Our target is a CdiI immunity protein domain-containing protein from Curtobacterium. The site in question is a mostly helical surface with connecting loops, rich in tyrosines and acidic side chains.

Here is the target sequence: MTGLTEIGYENYSEAIPLLGGFLENLYQYWWDDYSSVADYVDFYIDGLSREELAGMSKEFVSLGADGAEGREVDAFLRRMNANYRLGSGSGRALLREVGKRVKELADGAVPKVFD

And here is the nanobody we started from: QVQLQESGGGLVQAGGSLRLSCTTSGFTFGMKAISWFRQAPGEEREFVGAIRIKDGSTDYADSVKGRFTISRDNAKNTFYLQMNSLKTEDTAVYYCAAAFHPRIYDPEGYKYWGQGTQVTVSS

This is the structural model for those sequences.
Amino acid sequence: MTGLTEIGYENYSEAIPLLGGFLENLYQYWWDDYSSVADYVDFYIDGLSREELAGMSKEFVSLGADGAEGREVDAFLRRMNANYRLGSGSGRALLREVGKRVKELADGAVPKVFD
Amino acid sequence: QVQLQESGGGLVQAGGSLRLSCTTSGFTFGMKAISWFRQAPGEEREFVGAIRIKDGSTDYADSVKGRFTISRDNAKNTFYLQMNSLKTEDTAVYYCAAAFHPRIYDPEGYKYWGQGTQVTVSS
């Protein structure tokens, strides 16, 4: 829980290196390229091992975003330089979708293929 | 975060050759491509070429196709831009950039850039 309030672009590598790398690479207008953040997760994790996916999923759980206030989650995402479309959902909803998809992939779901 | 450093720029005569290097260090998890861009004074950054990490496939801007080649040192975190048959219009600051996204041709989508290295082609 304390990680959510202290983690940002400049220091994430110690606590959430895998998830943080993904979040800082939520580029401007990714929503024009992918139907959902889950589709972008599938693109991003191409070539990762099962162990790396499991690690990313553990980092998400350790973040404790479900127990945090929505404004705290939005502030965290801003500190991570993560872009997401306003009005389509909250930062909490975005993180929840990311976490769900990463866990599905770590549990053996087949990722969508992009070229 | 990935760090990128270019080297190998300099002054060369038209028709000559030059090889630029881009050394990557730090966190490369999720990196999809290394791209080269260039920027002449008063101009926007323009795509030069890219190499994809997954399969080593390359793409080039039409203006450099056949003259420039991107390669990777498999044993190291170094990428090369071999520039042959150089022209005065190739004069620019050259940047390498790391793509973690599919928009490899658009400089607006990149967060990770090297410092740039000057290439000057004299007539």

Every structure and binding effect I describe was computed, and none was measured. Numbering runs sequentially along each chain, rather than by an antibody scheme.

In the starting binder's CDR1, Phe29 lay against target Leu18, Tyr44, Leu48 and Glu52, while Lys32 hydrogen-bonded to the backbone of target Phe43, Tyr44 and Asp46. Lys54 in CDR2 paired with target Asp46, and CDR3 spread across target Glu24, Asn25, Tyr27 and their neighbours. Each design was built on the best so far, which I call the reference.

The first design combined p.Phe27Asp and p.Lys111Glu, which were predicted to render the binder less potent than the reference. Binder Phe27 had grazed target Pro17 and Leu18, and Lys111 had bonded to the backbone of target Glu24 and Asn81. No reliable pose emerged, but added negative charge plausibly suited this acidic surface poorly.

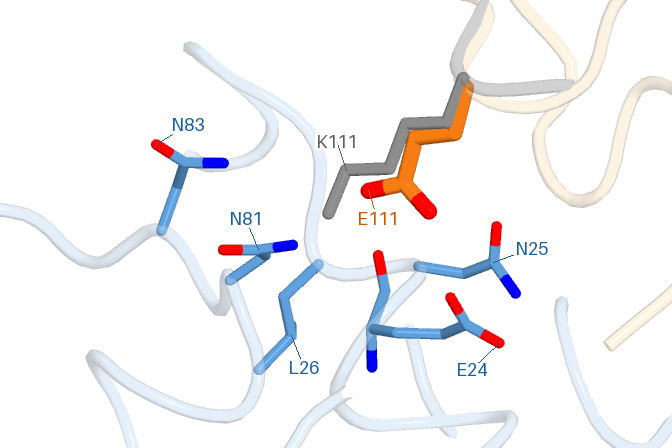
Here p.Lys111Glu is laid onto the earlier pose, old side chain gray and new orange, with target Glu24, Asn25 and Asn81 in blue. Dashes in these pictures mark polar contacts in a single prediction; the text counts only contacts that most of the models share.

The p.Phe100Leu and p.Lys111Ile mutant was expected to bind about as avidly as the reference. In CDR3, Leu100 kept the contact with target Asn25 and reached Tyr44, while Ile111 leaned on target Glu24 without lysine's hydrogen bonds. New packing may have offset lost bonds. Neither edit was kept.

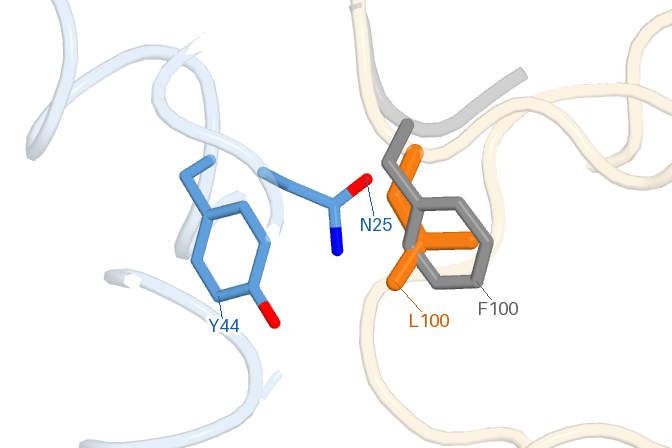
We see p.Phe100Leu beside target Asn25 and Tyr44.

With p.Phe27Tyr, predicted binding held steady. The binder's new tyrosine rested on target Pro17 and hydrogen-bonded to the backbone of Pro17 and Leu18. Perhaps those bonds only repaid the cost of taking a hydroxyl out of water. The reference stood.

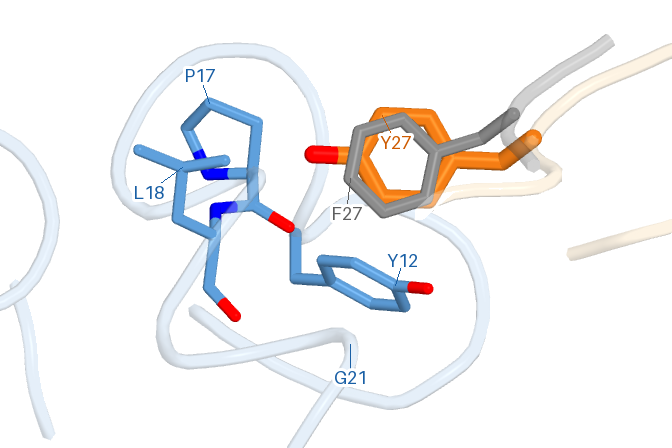
This is p.Phe27Tyr near target Tyr12, Pro17 and Leu18.

The p.Lys54Tyr and p.Arg103Tyr variant, modelled with the target, seemed a far weaker binder. Binder Lys54 and Arg103 had formed salt bridges with target Asp46 and Asp33, respectively. Neutral tyrosines could supply neither, which may explain why no dependable pose appeared, though we could not apportion the blame.

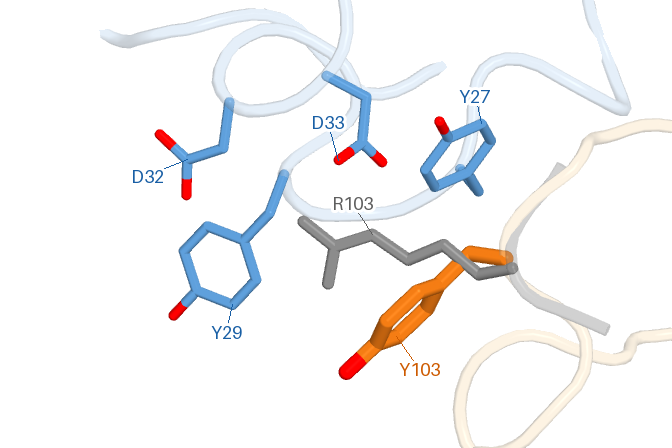
Here is p.Arg103Tyr with target Tyr27, Asp32 and Asp33.

Applied to the reference, p.Lys32Gln and p.Lys111Gly strongly disfavored computed binding. Both binder lysines had donated hydrogen bonds to the target's backbone. Glutamine is shorter and uncharged, and glycine has no side chain, so both attachments may have loosened; the pose was too uncertain to tell.

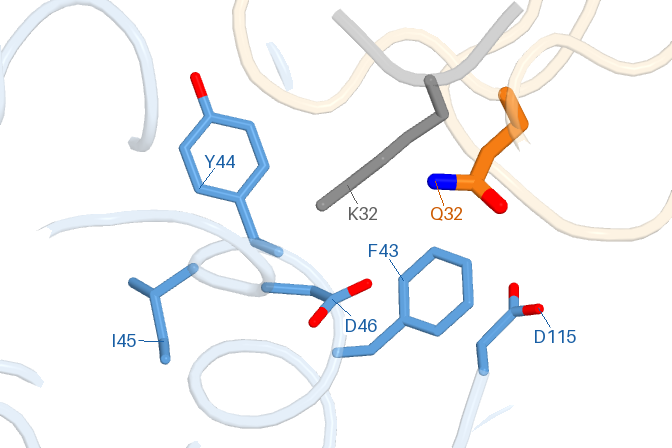
We see p.Lys32Gln with target Phe43, Tyr44 and Asp46.

For p.Gly30Met, the binding prediction was parity with the reference. Where glycine had only brushed target Tyr44, methionine lay across Tyr44, Ile45 and Leu48. However, binder Phe29 lost its packing and backbone hydrogen bond to target Tyr44, suggesting an even trade. Glycine stayed.

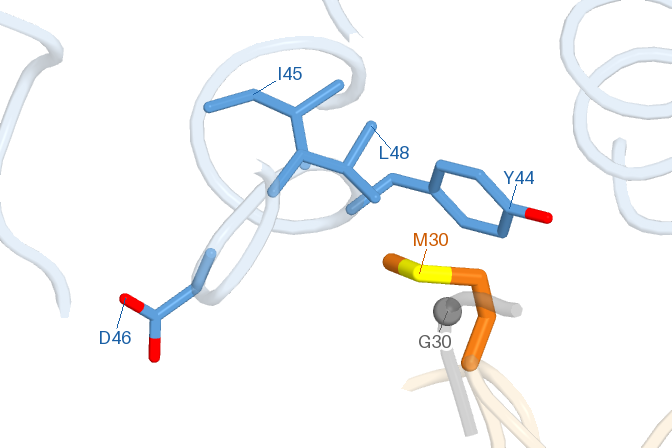
This is p.Gly30Met beside target Tyr44, Ile45 and Leu48.

The edit p.Phe27Trp left the binder about equally potent in the prediction. The larger ring settled against target Pro17 and Leu18, while binder Phe29 lost its backbone bond to target Tyr44. Extra aromatic surface apparently bought little here, and the starting design remained the reference.

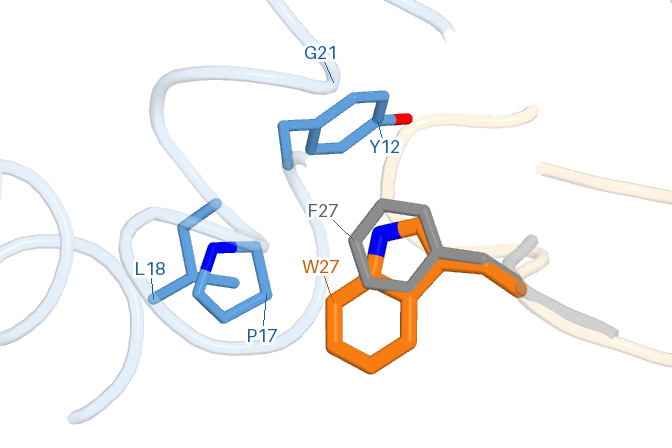
Here is p.Phe27Trp near target Tyr12, Pro17 and Leu18.

The p.Phe29Ala mutant was predicted to bind more avidly, and became the reference. Alanine only skimmed target Leu18, Tyr44, Leu48 and Glu52, where the ring had packed. Elsewhere, binder Gln1 gained a hydrogen bond to target Glu24, and binder Phe100 lost its backbone bond to target Tyr40. These contacts did not readily explain the gain; possibly the ring had crowded the loop.

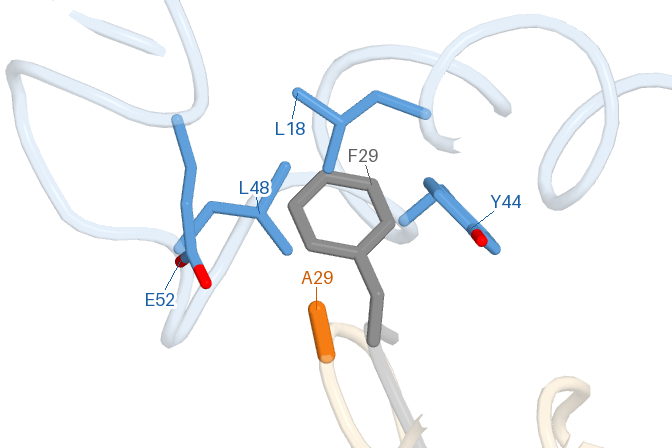
We see p.Phe29Ala among target Leu18, Tyr44, Leu48 and Glu52.

With p.Lys32Phe and p.Arg103Lys, modelled binding weakened sharply, and no trustworthy pose remained. Phenylalanine could not donate the hydrogen bonds that binder Lys32 had given the target backbone. Lysine at 103 preserved the charge but might have reached target Asp33 less well than arginine. Either edit could have contributed.

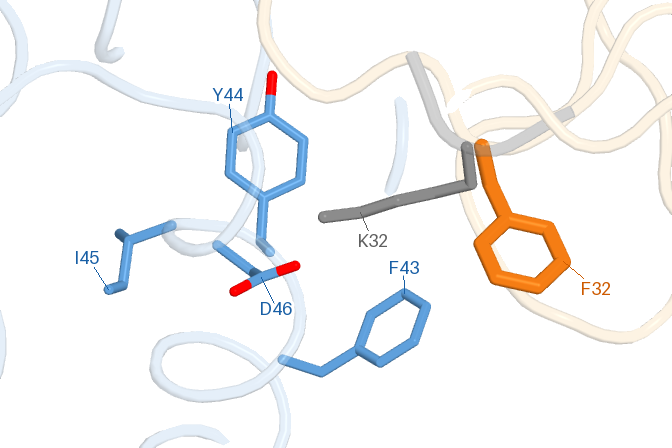
This is p.Lys32Phe with target Phe43, Tyr44 and Asp46.

The p.Lys32Thr variant, modelled in the complex, appeared a much weaker binder. This time the lysine alone had changed, so the loss belonged to position 32. The pose was uncertain, but short, neutral threonine presumably could not reach the backbone carbonyls of target Phe43, Tyr44 and Asp46. Such carbonyls, at a helix end, generally welcome a positive charge.

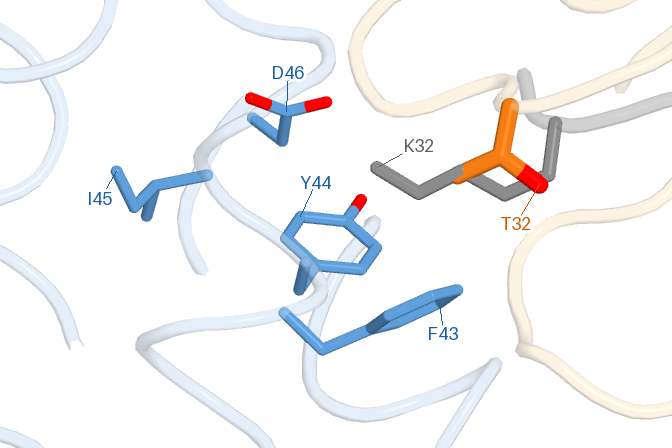
Here is p.Lys32Thr beside target Phe43, Tyr44 and Asp46.

Introduced together, p.Lys32Gln and p.Tyr110Val heavily disfavored predicted binding. Binder Gln32 still touched target Phe43 and bonded to the Tyr44 backbone, but lysine's bonds to Phe43 and Asp46 were gone. Neither residue at binder position 110 touched the target consistently, so any effect there was probably indirect, perhaps through the shape of CDR3.

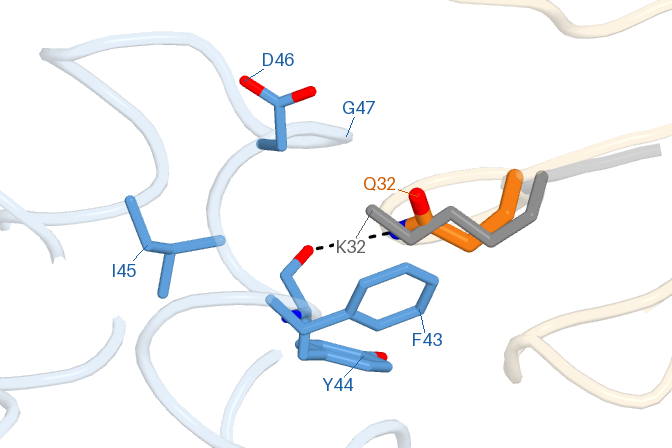
We see p.Lys32Gln along target residues Phe43 through Gly47.

For p.Ala29Asp, the computed result was a large loss relative to the reference. In place of alanine's light touch, the binder now held a carboxylate close to target Glu52, and repulsion was a likely cause. Binder Gln1 also lost its bond to target Glu24. Alanine stayed.

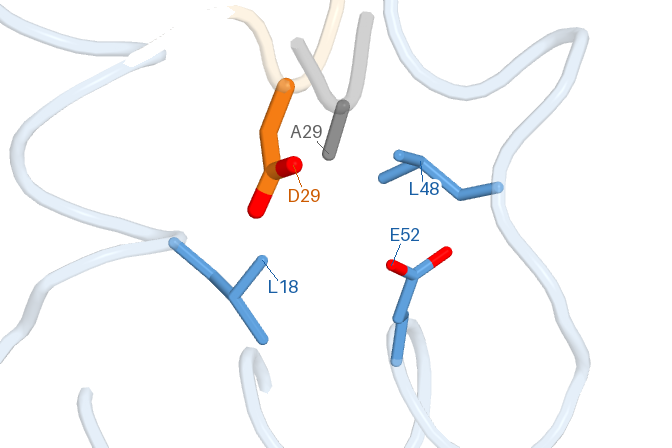
This is p.Ala29Asp near target Leu18, Leu48 and Glu52.

The edit p.Tyr112Phe was predicted to make the binder less potent. This CDR3 tyrosine had hydrogen-bonded to target Glu24 and Asn25, whereas phenylalanine merely rested against Glu24. Since the side chains differ only by a hydroxyl, those polar bonds probably mattered.

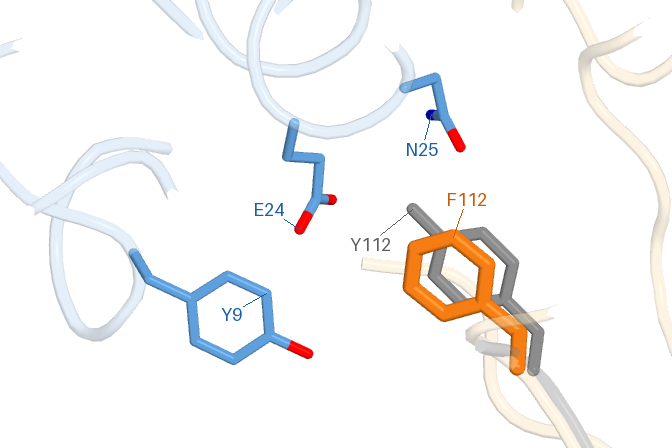
Here is p.Tyr112Phe with target Tyr9, Glu24 and Asn25.

The p.Lys32Gln and p.Gly109Val mutant was expected to bind more avidly than the reference, and both edits were carried forward. Gln32 again made only part of lysine's contacts, but Val109 in CDR3 met the ring of target Tyr27, where glycine had made no lasting contact. The backbones of binder Gly30 and Phe100 also gained bonds to target Gly47 and Tyr40, respectively. Valine's hydrophobic packing may have outweighed a cost at 32, although it was never tried alone.

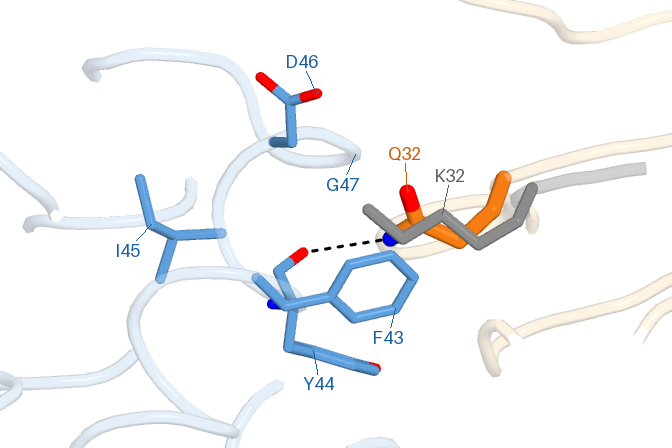
We see p.Lys32Gln beside target Phe43, Tyr44, Asp46 and Gly47.

With p.Gly30Ala, computed binding weakened, and the reference stood. Alanine nestled against target Tyr44 and Leu48, but glycine's backbone bond to target Gly47 disappeared, as did binder Phe27's contact with target Pro17. In this setting, the methyl group apparently did not repay those losses.

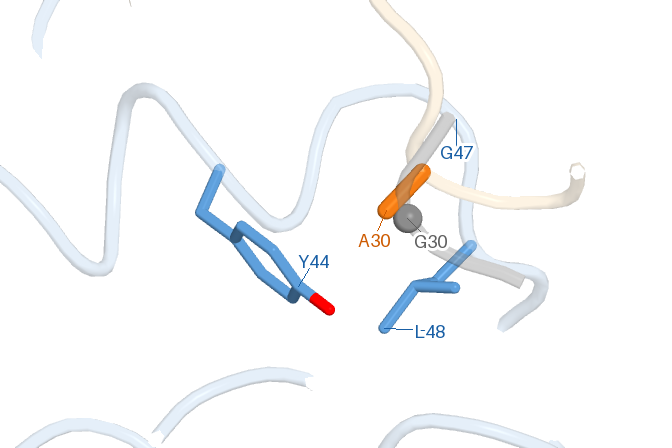
This is p.Gly30Ala with target Tyr44, Gly47 and Leu48.

The p.Gly30Ala and p.Gln32Lys variant, modelled with the target, seemed a stronger binder, and became the reference. Binder Ala30 touched target Tyr44, while Lys32 recovered its backbone bonds to target Phe43 and Asp46 and its packing against Tyr44. This design differed from the previous one only at position 32, so lysine accounted for the reversal.

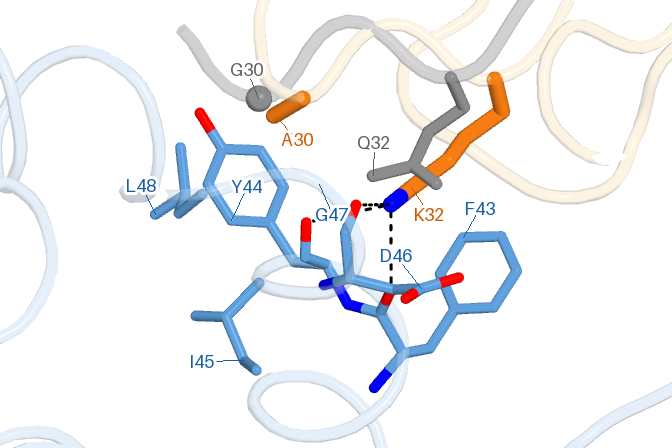
Here are p.Gln32Lys and p.Gly30Ala along target residues Phe43 through Leu48.

That design was the best overall, predicted to bind far better than the start. Its net edits were p.Phe29Ala, p.Gly30Ala and p.Gly109Val.

Here is its sequence: QVQLQESGGGLVQAGGSLRLSCTTSGFTAAMKAISWFRQAPGEEREFVGAIRIKDGSTDYADSVKGRFTISRDNAKNTFYLQMNSLKTEDTAVYYCAAAFHPRIYDPEVYKYWGQGTQVTVSS

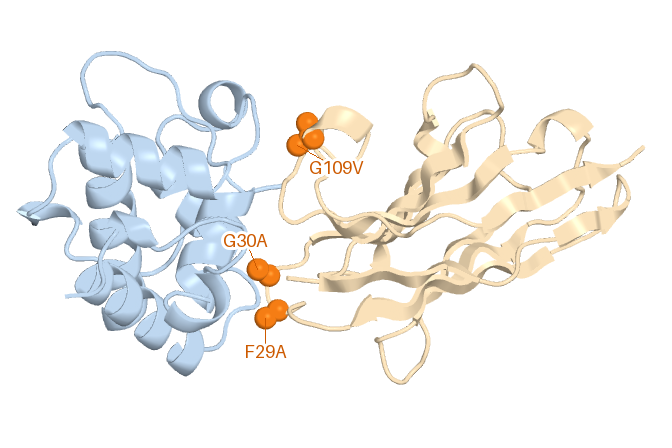
The whole final complex shows the target in pale blue, the binder in pale orange, and side chains that differ from the start as orange spheres.

So what did this target want from a binder? The predictions favored lysine at binder position 32, reaching the backbone of target Phe43, Tyr44 and Asp46, and tyrosine at 112, offering its hydroxyl to target Glu24 and Asn25. They favored keeping binder Lys54 and Arg103 opposite target Asp46 and Asp33, although those were only changed in paired edits. They also favored a small, neutral residue at 29 and, by inference, a hydrophobic one at 109, joining binder His101, Pro102 and Arg103 around target Tyr27.

Binder position 27 accepted other aromatic rings, 100 and 111 tolerated a joint aliphatic swap, and alanine at 30 showed no benefit on its own. The things to avoid were acid near target Glu52, probably added acid elsewhere on this face, and giving up Lys32 or the Tyr112 hydroxyl. Extra bulk in CDR1 made extra contact, but did not improve predicted binding.